The surface this antibody Fv covers lies on an antibiotic biosynthesis monooxygenase from Holophaga. It is largely greasy: L68 and F72 on a helix, I4, V84 and I85 on strands, and the loop L79 to P83 between them. Polar and charged groups dot it, among them K60, S63, D81, Q87, H9 and R11. Every structure and every outcome described here is calculated; none of it has been tested at the bench.

Target sequence: MIAIVANLHARPGEAPGLEAALRTMVRESCQEPGTLAYGFCREGDAFVVTEYYADESACKAHSEGPALKAFFGKAAPLLADAPVIFQAPLVDGFGFGAPKAH

Starting binder, VH and VL: VH: QVQLQESGPGLVKPSETLSLTCTVSGYSFSIKDYAGWIRQPPGKGLEWIGSILYPLLELYNPSLKTRVTISVDTSKNQFSLKLSSVTAADTAVYYCARVQVRAIPGSRGISTYIDIWGQGTMVTVSS VL: QSALTQPPSASGSPGQSVTISCTGTSSDSGYINSLSWYQQHPGKAPKLMIYEASKRPSGVPDRFSGSKSGNTASLTVSGLQAEDEADYYCSSKGDEMTIVFGGGTKLTVL

Co-folded model of the target and the binder:
């Protein structure tokens, strides 16, 4: 299982557009078989995205998928700074196993 | 040991496309990794060309943006630079780089720096 | 967008200290917190000496130190040695998620 935490920062006034793009990303990621969980939170202009993948292959499928490419096409002009991304194998945890609705 | 090595033609004709490849060893690209290209004309300073967070985000120097493309081949652990419509002004040493992007603790800002440089390859634009 | 200004040259005798400045055009101290310093010997690739204004990577001697005040960062080389003769570049994040370099400083050891 692979975990990703992404930190995004919107330009002043652009947070609503970034939130809309992330809501689309959540819906699209829900359709990906190997994506176990995908969510985000927002505080002002700061966004944190939390992501969990079954394995490295699932993570690669997401990162090379059309949904993420479309997201960055919309989101890039809205960002104040380059995204900061943390990625590592999950060492321990629970709550990732509920089947997603298709 | 992480190492970066540039490869490609040392001579390019005016109006053609400069094409370079950087081979990465000791490290595999993932979604968290930024890769970049920097150049240095003979006797002059360093100029950032662009960076990529593959396949998510392509960042380019505004002065070069219309002519430059950076791409990644994860199966070969390589990234590439293409610079179209070259002139004598594009003669330089070209460096590939690993770019670090980090949060600064206790701050809302980020840190961006280059922790690993390739050895550089000279590209001359000449008839 | 943001420019970084360095003196074109600096010099010192062996054993002395030399300070190289890097001044931004932005009043926002956020760019200075991202500032890094690179050493480049002739014909060689640059090497990271300082990142985040004052941090040293592993393997860089503690006689290289970084500091900041307002929109100006400084690289100090203490106990100057002959091998410290090189070009030194500052760099920071720029506007629009760019990377900006200073013009470079040629450090001469007398």
């Amino acid at each position: 299982m692979i975990a990703i935490v992404a930190n995004l920062h919107a330009r002043p006034g652009e947070a609503p557009g970034l939130e809309a793009a992330l809501r689309t990303m959540v819906r699209e990621s829900c359709q990906e078989p190997g994506t176990l969980a995908y969510g985000f939170c927002r505080e002002g202009d700061a966004f944190v995205v939390t992501e969990y993948y079954a394995d490295e292959s699932a993570c690669k499928a997401h990162s090379e998928g059309p949904a993420l490419k479309a997201f960055f096409g919309k989101a890039a002009p809205l960002l104040a700074d380059a995204p900061v991304i943390f990625q590592a194998p999950l060492v321990d945890g629970f709550g990732f196993g509920a089947p997603k609705a298709h | 040991q992480v190492q970066l090595q540039e490869s490609g033609p040392g001579l390019v004709k005016p109006s053609e496309t400069l094409s370079l490849t950087c081979t990465v060893s000791g490290y595999s690209f993932s979604i968290k990794d930024y890769a970049g290209w920097i150049r240095q004309p003979p006797g002059k300073g360093l100029e950032w060309i662009g960076s990529i967070l593959y396949p998510l985000l392509e960042l380019y120097n505004p002065s070069l943006k219309t002519r430059v493309t950076i791409s990644v081949d994860t199966s070969k652990n390589q990234f590439s630079l293409k610079l179209s419509s070259v002139t004598a002004a594009d003669t330089a040493v070209y460096y590939c780089a690993r770019v670090q992007v980090r949060a600064i603790p206790g701050s809302r800002g980020i840190s961006t720096y280059i922790d690993i440089w390739g050895q550089g390859t000279m590209v001359t634009v000449s008839s | 967008q943001s420019a970084l200004t360095q003196p074109p040259s600096a010099s010192g005798s062996p054993g002395q200290s030399v300070t190289i400045s890097c001044t931004g055009t932005s009043s926002d101290s956020g760019y200075i917190n991202s500032l890094s310093w690179y050493q480049q010997h002739p014909g060689k690739a640059p090497k990271l000496m300082i990142y985040e204004a004052s941090k040293r990577p592993s393997g860089v001697p503690d006689r290289f130190s970084g500091s900041k005040s307002g929109n100006t960062a400084s690289l100090t080389v203490s106990g100057l040695q002959a091998e410290d003769e090189a070009d030194y570049y500052c760099s920071s994040k720029g506007d629009e998620m760019t990377i900006v370099f200073g013009g470079g400083t040629k450090l001469t050891v007398l």

Residues are numbered sequentially along each chain. In the starting model, VH CDR-H1 places I31 on target I4, S63 and I85, K32 on I85 and Q87, and Y34 on A82, with a side-chain H-bond to the backbone of P83. In CDR-H2, L53 meets I85, L56 meets L68 and F72, and L57 meets P83. In CDR-H3, I110 covers D81, A82 and V84, while R108 H-bonds to H9. From VL CDR-L3, K93 and E96 form salt bridges with D81 and R11, and M97 sits on L79, D81 and A82. This design is the first running best.

The first mutant combines VH I31P, VH R108N and VL E96F. Engagement of the target by this variant is predicted to wane, so the running best stays. P31 still reaches I4 and S63 but trades I85 for C59. N108 rests against H9 without the H-bond, and F96 gives up the salt bridge with R11 for contacts with L79, A80 and D81. Losing a charge pair and an H-bond may outweigh the added packing, though the three effects can't be separated.

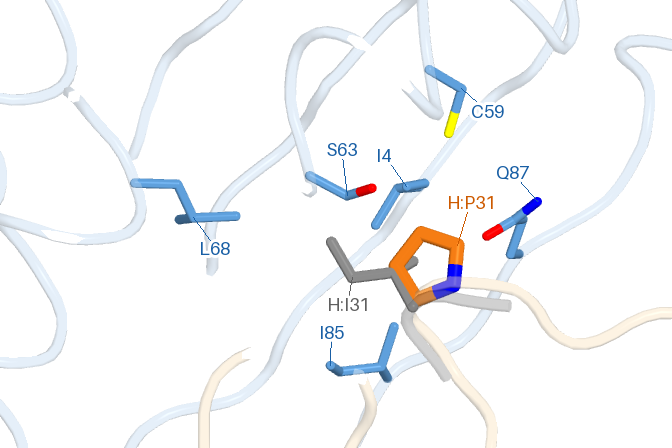
VH I31P beside target residues I4, S63, I85 and Q87, with the old side chain in gray, the new one in orange and the target in blue. Throughout, dashed lines are the polar contacts of just the one model drawn; the discussion ignores those that don't recur across predictions.

Next come three CDR-H1 replacements, VH S30G, I31K and Y34N. Verdict: a badly impaired binder, by prediction, and the running best is kept. K31 leaves the I4, S63 and I85 patch and only grazes E56, while N34 loses both A82 and the H-bond to the P83 backbone. S30 has little contact to lose. A charged lysine is probably a poor substitute for isoleucine on a greasy patch, but Y34N may cost just as much.

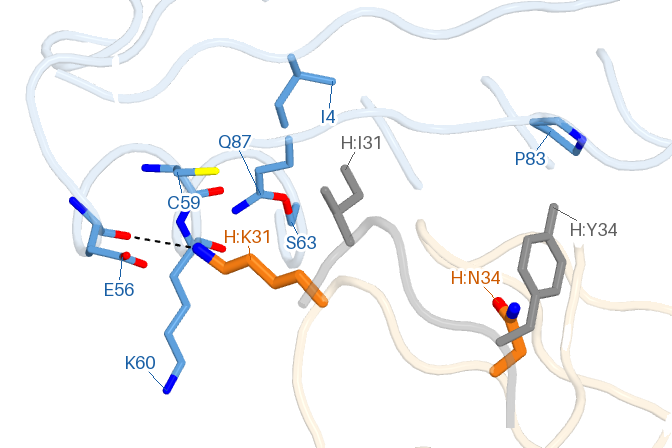
VH I31K and Y34N near target residues I4, E56, S63 and P83.

VL M97N stands alone, in CDR-L3. In the computational screen, it is predicted to weaken binding, and the running best is unchanged. M97 lies across L79, D81 and A82. N97 keeps D81 and A82 and gains a side-chain H-bond to the A82 backbone, but lets go of L79. As this is the only replacement, the loss belongs to it: the new H-bond apparently doesn't make up for the lost hydrophobic contact.

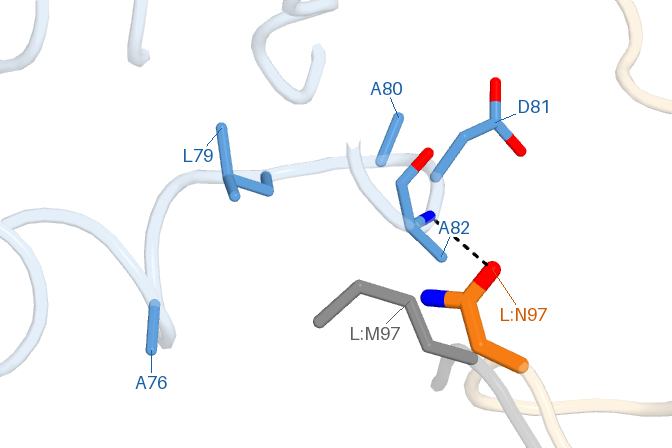
VL M97N at the target loop, with L79, A80, D81 and A82.

Another mutant carries VH V101E and A103K, both in CDR-H3, with VL E96D. Relative to the running best, it is predicted to disfavor complex formation, and it is not carried forward. E101 packs more fully on A82 and V84 than V101 does, K103 gains an H-bond to N7, and D96 keeps the salt bridge with R11. Elsewhere, Y34 loses its H-bond to the P83 backbone, L53 leaves I85 and I110 leaves A82. The local gains seem to come at the expense of these neighbors, though no single replacement can be blamed.

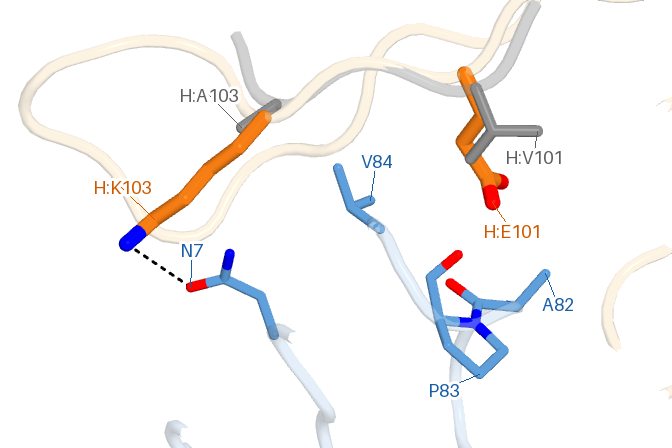
VH V101E and A103K with target residues N7, A82, P83 and V84.

VH L57Y, in CDR-H2, is then joined by V101T and R102Y in CDR-H3. Engagement of the target by this variant is predicted to wane, leaving the running best in place. L57 touches only P83, whereas Y57 spreads over F72, A76, L79 and P83. T101 and Y102 keep the same slight contacts as the residues they replace. On contacts alone the mutant looks richer, so they don't explain the result.

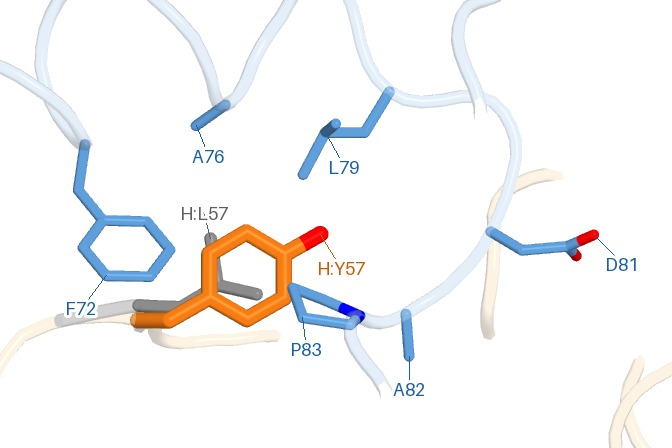
VH L57Y over target residues F72, A76, L79 and P83.

The following mutant has VH S30L, Y34N and L56I. Verdict: an impaired binder, as modelled, so the running best holds. N34 again loses A82 and the P83 backbone H-bond. I56 moves off L68 and F72 onto K69, and contacts from K32 and L53 to I85 vanish. L30 finds no lasting partner. Y34N recurs here, but the shift at position 56 could matter as much.

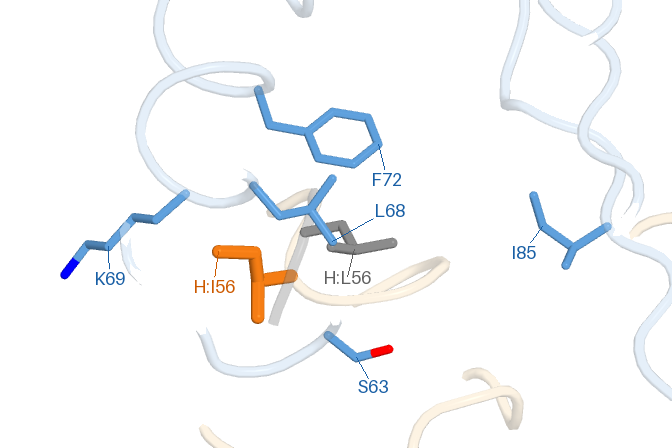
VH L56I near target residues L68, K69 and F72.

VH R108Y is tried by itself in CDR-H3. It is predicted to leave binding about unchanged, and the running best stays as it is. R108 has an H-bond to H9; Y108 gives that up and packs on H9 and A46 instead. Aromatic packing seems to offset the lost H-bond, so this edge of the interface tolerates either kind of contact.

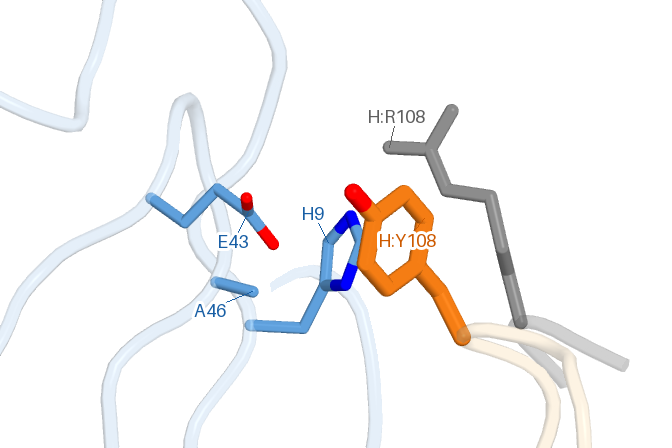
VH R108Y beside target residues H9, E43 and A46.

VH S30T and I110Y are paired with VL M97I. Relative to the running best, this mutant is predicted to strongly disfavor complex formation, and it is dropped. The model gives no trustworthy placement for the new side chains, so their contacts can't be read. What is at stake is clearer: I110 covers D81, A82 and V84, and M97 covers L79, D81 and A82. Both anchors on the loop change at once, so the damage can't be assigned.

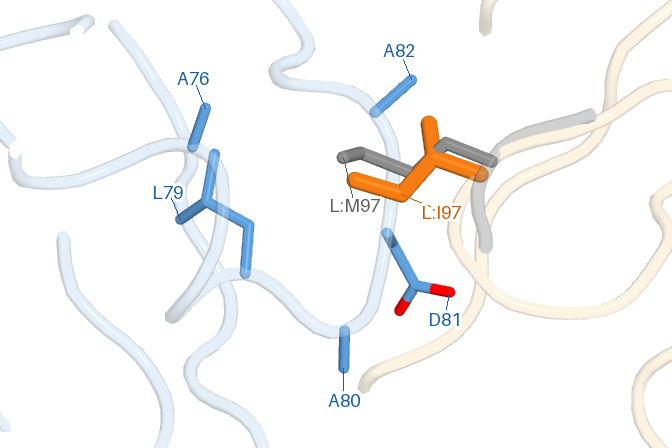
VL M97I at target residues L79, A80, D81 and A82.

VH K32G comes with V101L and I110F. Engagement of the target by this variant is predicted to wane sharply, and the running best remains. Again the model settles on no reliable arrangement. Glycine removes the side chain that reaches I85 and Q87, and phenylalanine puts a bulkier ring where I110 sits against D81, A82 and V84. Either could hurt, and the contacts don't say which does.

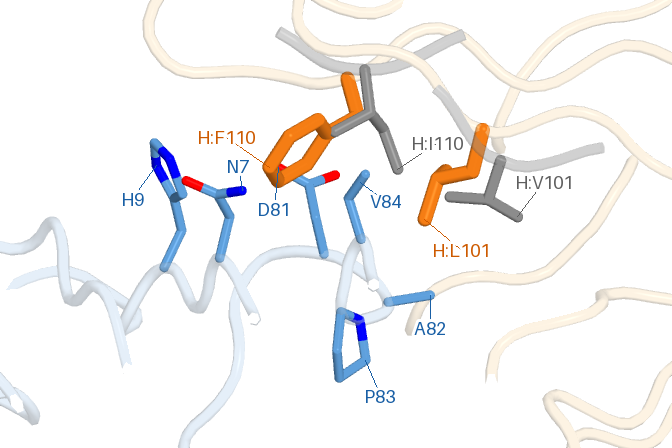
VH I110F and V101L near target residues D81, A82, P83 and V84.

Three neighbors in CDR-H2 change together: VH P55A, L56A and L57F. Verdict: an improved binder, by prediction, and this mutant becomes the running best. A55 lightly touches E64 and K69, where P55 only brushes S63. A56 keeps L68 but drops F72, which F57 picks up along with A76, L79 and P83. Y54 also gains S63. Smaller side chains at 55 and 56 may let the loop settle closer, but the three replacements share the credit for now.

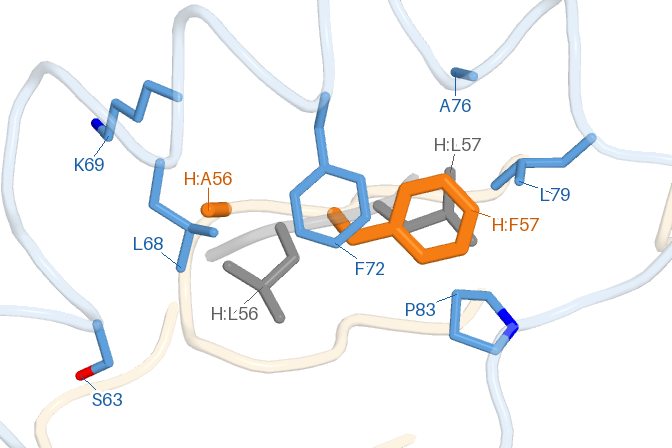
VH L56A and L57F with target residues L68, F72, A76, L79 and P83.

On that background, VH F57W is combined with VH V101I and VL K93Q. The computation predicts much weaker binding, so the running best is retained. No dependable pose emerges. F57 has F72, A76, L79 and P83 to lose, and K93 has its salt bridge with D81, which an uncharged glutamine cannot form. Tryptophan's extra bulk is another possible cause.

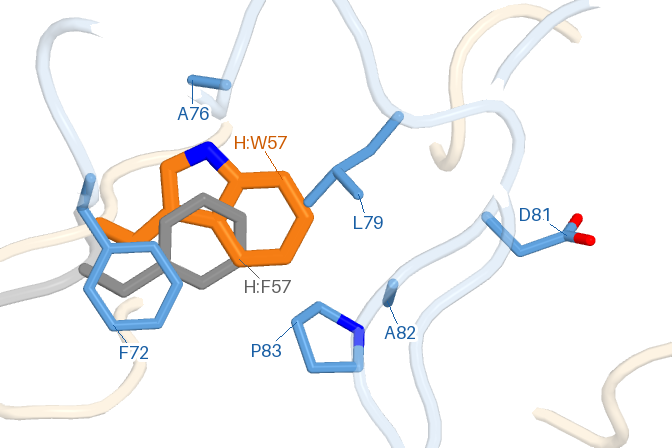
VH F57W near target residues F72, A76, L79 and P83.

VH F57G arrives with VH R108Y and VL E96H. Relative to the running best, this mutant is predicted to strongly disfavor complex formation, and it goes no further. G57 merely grazes F72, and A56 loses L68. H96 swaps the salt bridge with R11 for an H-bond and packing, while Y108 packs on H9 and A46 and adds an H-bond to E43. Since R108Y alone is close to neutral on the earlier background, the missing side chain at 57 is a likelier culprit, with E96H not excluded.

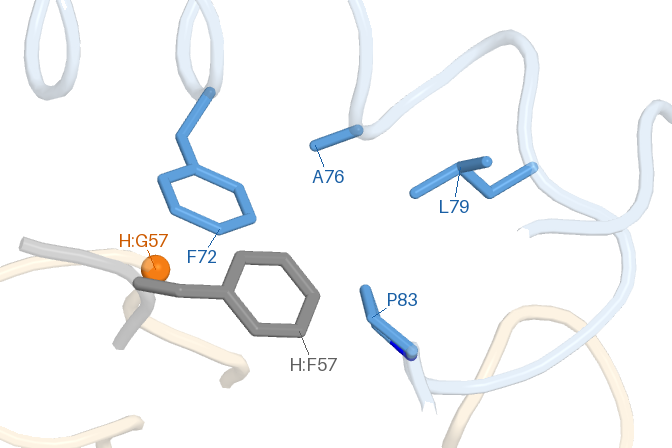
VH F57G facing target residues F72, A76, L79 and P83.

VH F57L is a single replacement that restores the original leucine while A55 and A56 remain. Engagement of the target by this variant is predicted to intensify, and it becomes the running best. L57 packs on F72 and P83, without the A76 and L79 contacts of F57, and K32 loses I85. The gain belongs to this replacement, yet the contact pattern, being thinner, doesn't explain it.

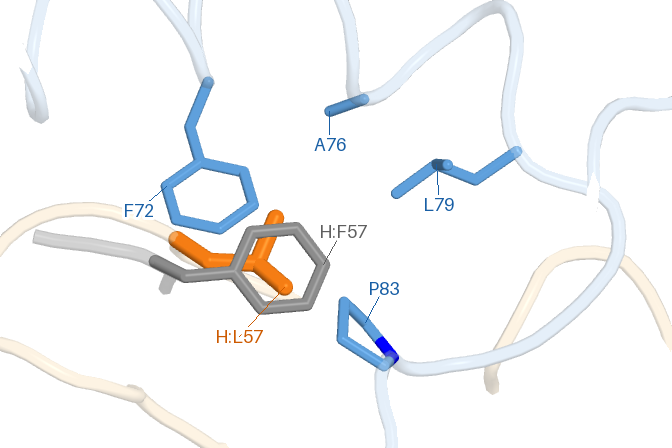
VH F57L with target residues F72, A76, L79 and P83.

VH L53Y, Y54D and I110L follow. Verdict: a severely impaired binder, by prediction, and the running best stands. The new side chains have no reliable placement. Before the change, L53 packs on I85, and Y54 packs on S63, L68 and I85 while H-bonding to Q87. Aspartate is small and charged, so it is unlikely to replace that mostly greasy contact, but all three positions are in play.

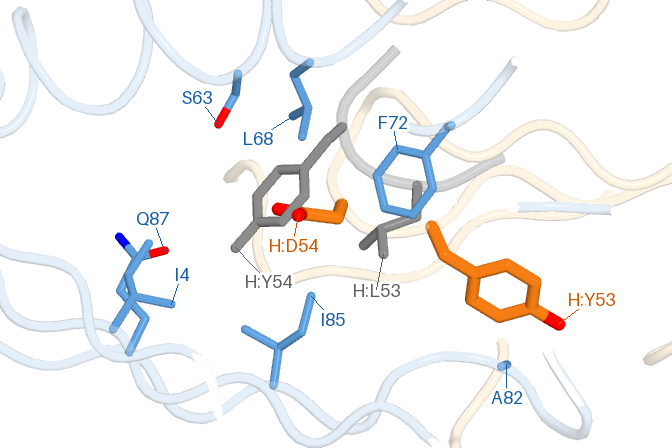
VH Y54D and L53Y near target residues S63, L68, I85 and Q87.

The last mutant carries VH E58D in CDR-H2 with R108S and I110L in CDR-H3. It is predicted to weaken binding, and the running best is not replaced. D58 and S108 lose what were only slight contacts, with K69 and with H9 and A46. L110 keeps D81 and V84 but drops A82, which V101 also leaves, and Y54 leaves L68. New contacts from S30 and I31 don't seem to compensate. Thinner cover over A82 is a plausible reason, not an isolated one.

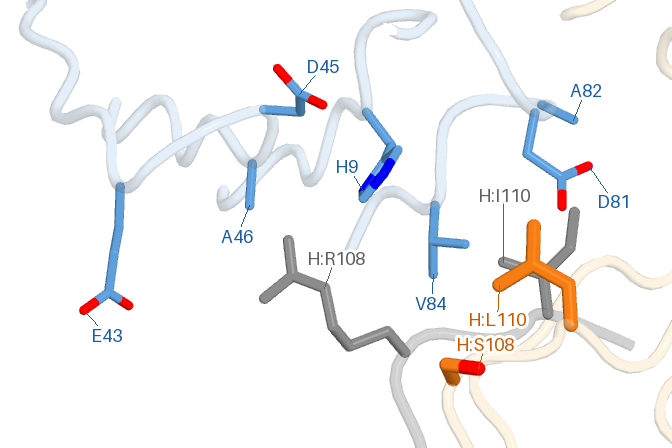
VH I110L and R108S with target residues H9, A46, D81, A82 and V84.

The overall best is therefore the F57L mutant. With L57 restored, it differs from the starting design only by VH P55A and L56A, and it is predicted to bind far better than that design.

Final binder, VH and VL: VH: QVQLQESGPGLVKPSETLSLTCTVSGYSFSIKDYAGWIRQPPGKGLEWIGSILYAALELYNPSLKTRVTISVDTSKNQFSLKLSSVTAADTAVYYCARVQVRAIPGSRGISTYIDIWGQGTMVTVSS VL: QSALTQPPSASGSPGQSVTISCTGTSSDSGYINSLSWYQQHPGKAPKLMIYEASKRPSGVPDRFSGSKSGNTASLTVSGLQAEDEADYYCSSKGDEMTIVFGGGTKLTVL

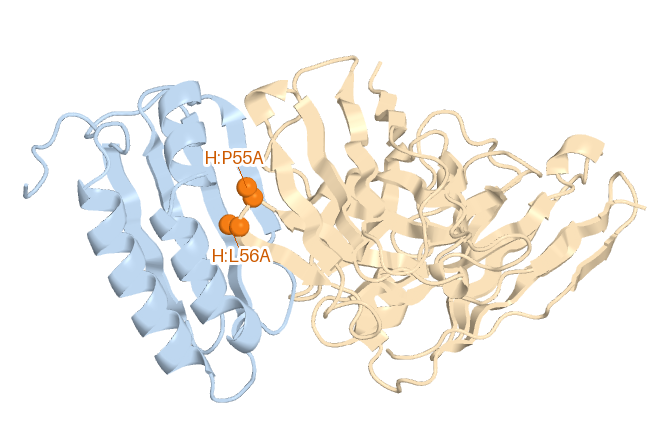
The whole final complex, with the target in pale blue, the binder in pale orange and the side chains that differ from the start as orange spheres.

What the predictions favor for this target is a greasy, closely fitted surface with a few polar ties. In CDR-H2, small alanines at 55 and 56 beside leucine at 57 give the best result; the alanine pair accounts for the large gain over the start, though how it divides between them is unknown. At 57, leucine beats phenylalanine on this background, while tyrosine, tryptophan and glycine appear only in losing combinations. Y54 is worth keeping for S63, L68, I85 and Q87, and L53 for I85.

The loop from L79 to P83 wants hydrophobic cover from I110 and VL M97. M97N is harmful by itself; phenylalanine, tyrosine and leucine at 110 all lose, but always in company. Y34 suits A82 and the P83 backbone, and both mutants with asparagine there fall behind. An uncharged, greasy residue at 31 looks safer than lysine, and K93 offers D81 a matching charge. Position 108 is more forgiving, since arginine and tyrosine come out about level. The things to avoid are polar or charged side chains on the greasy patches, extra bulk at 57 or 110, and trust in contact number alone: some mutants gain contacts and are still predicted to bind less well.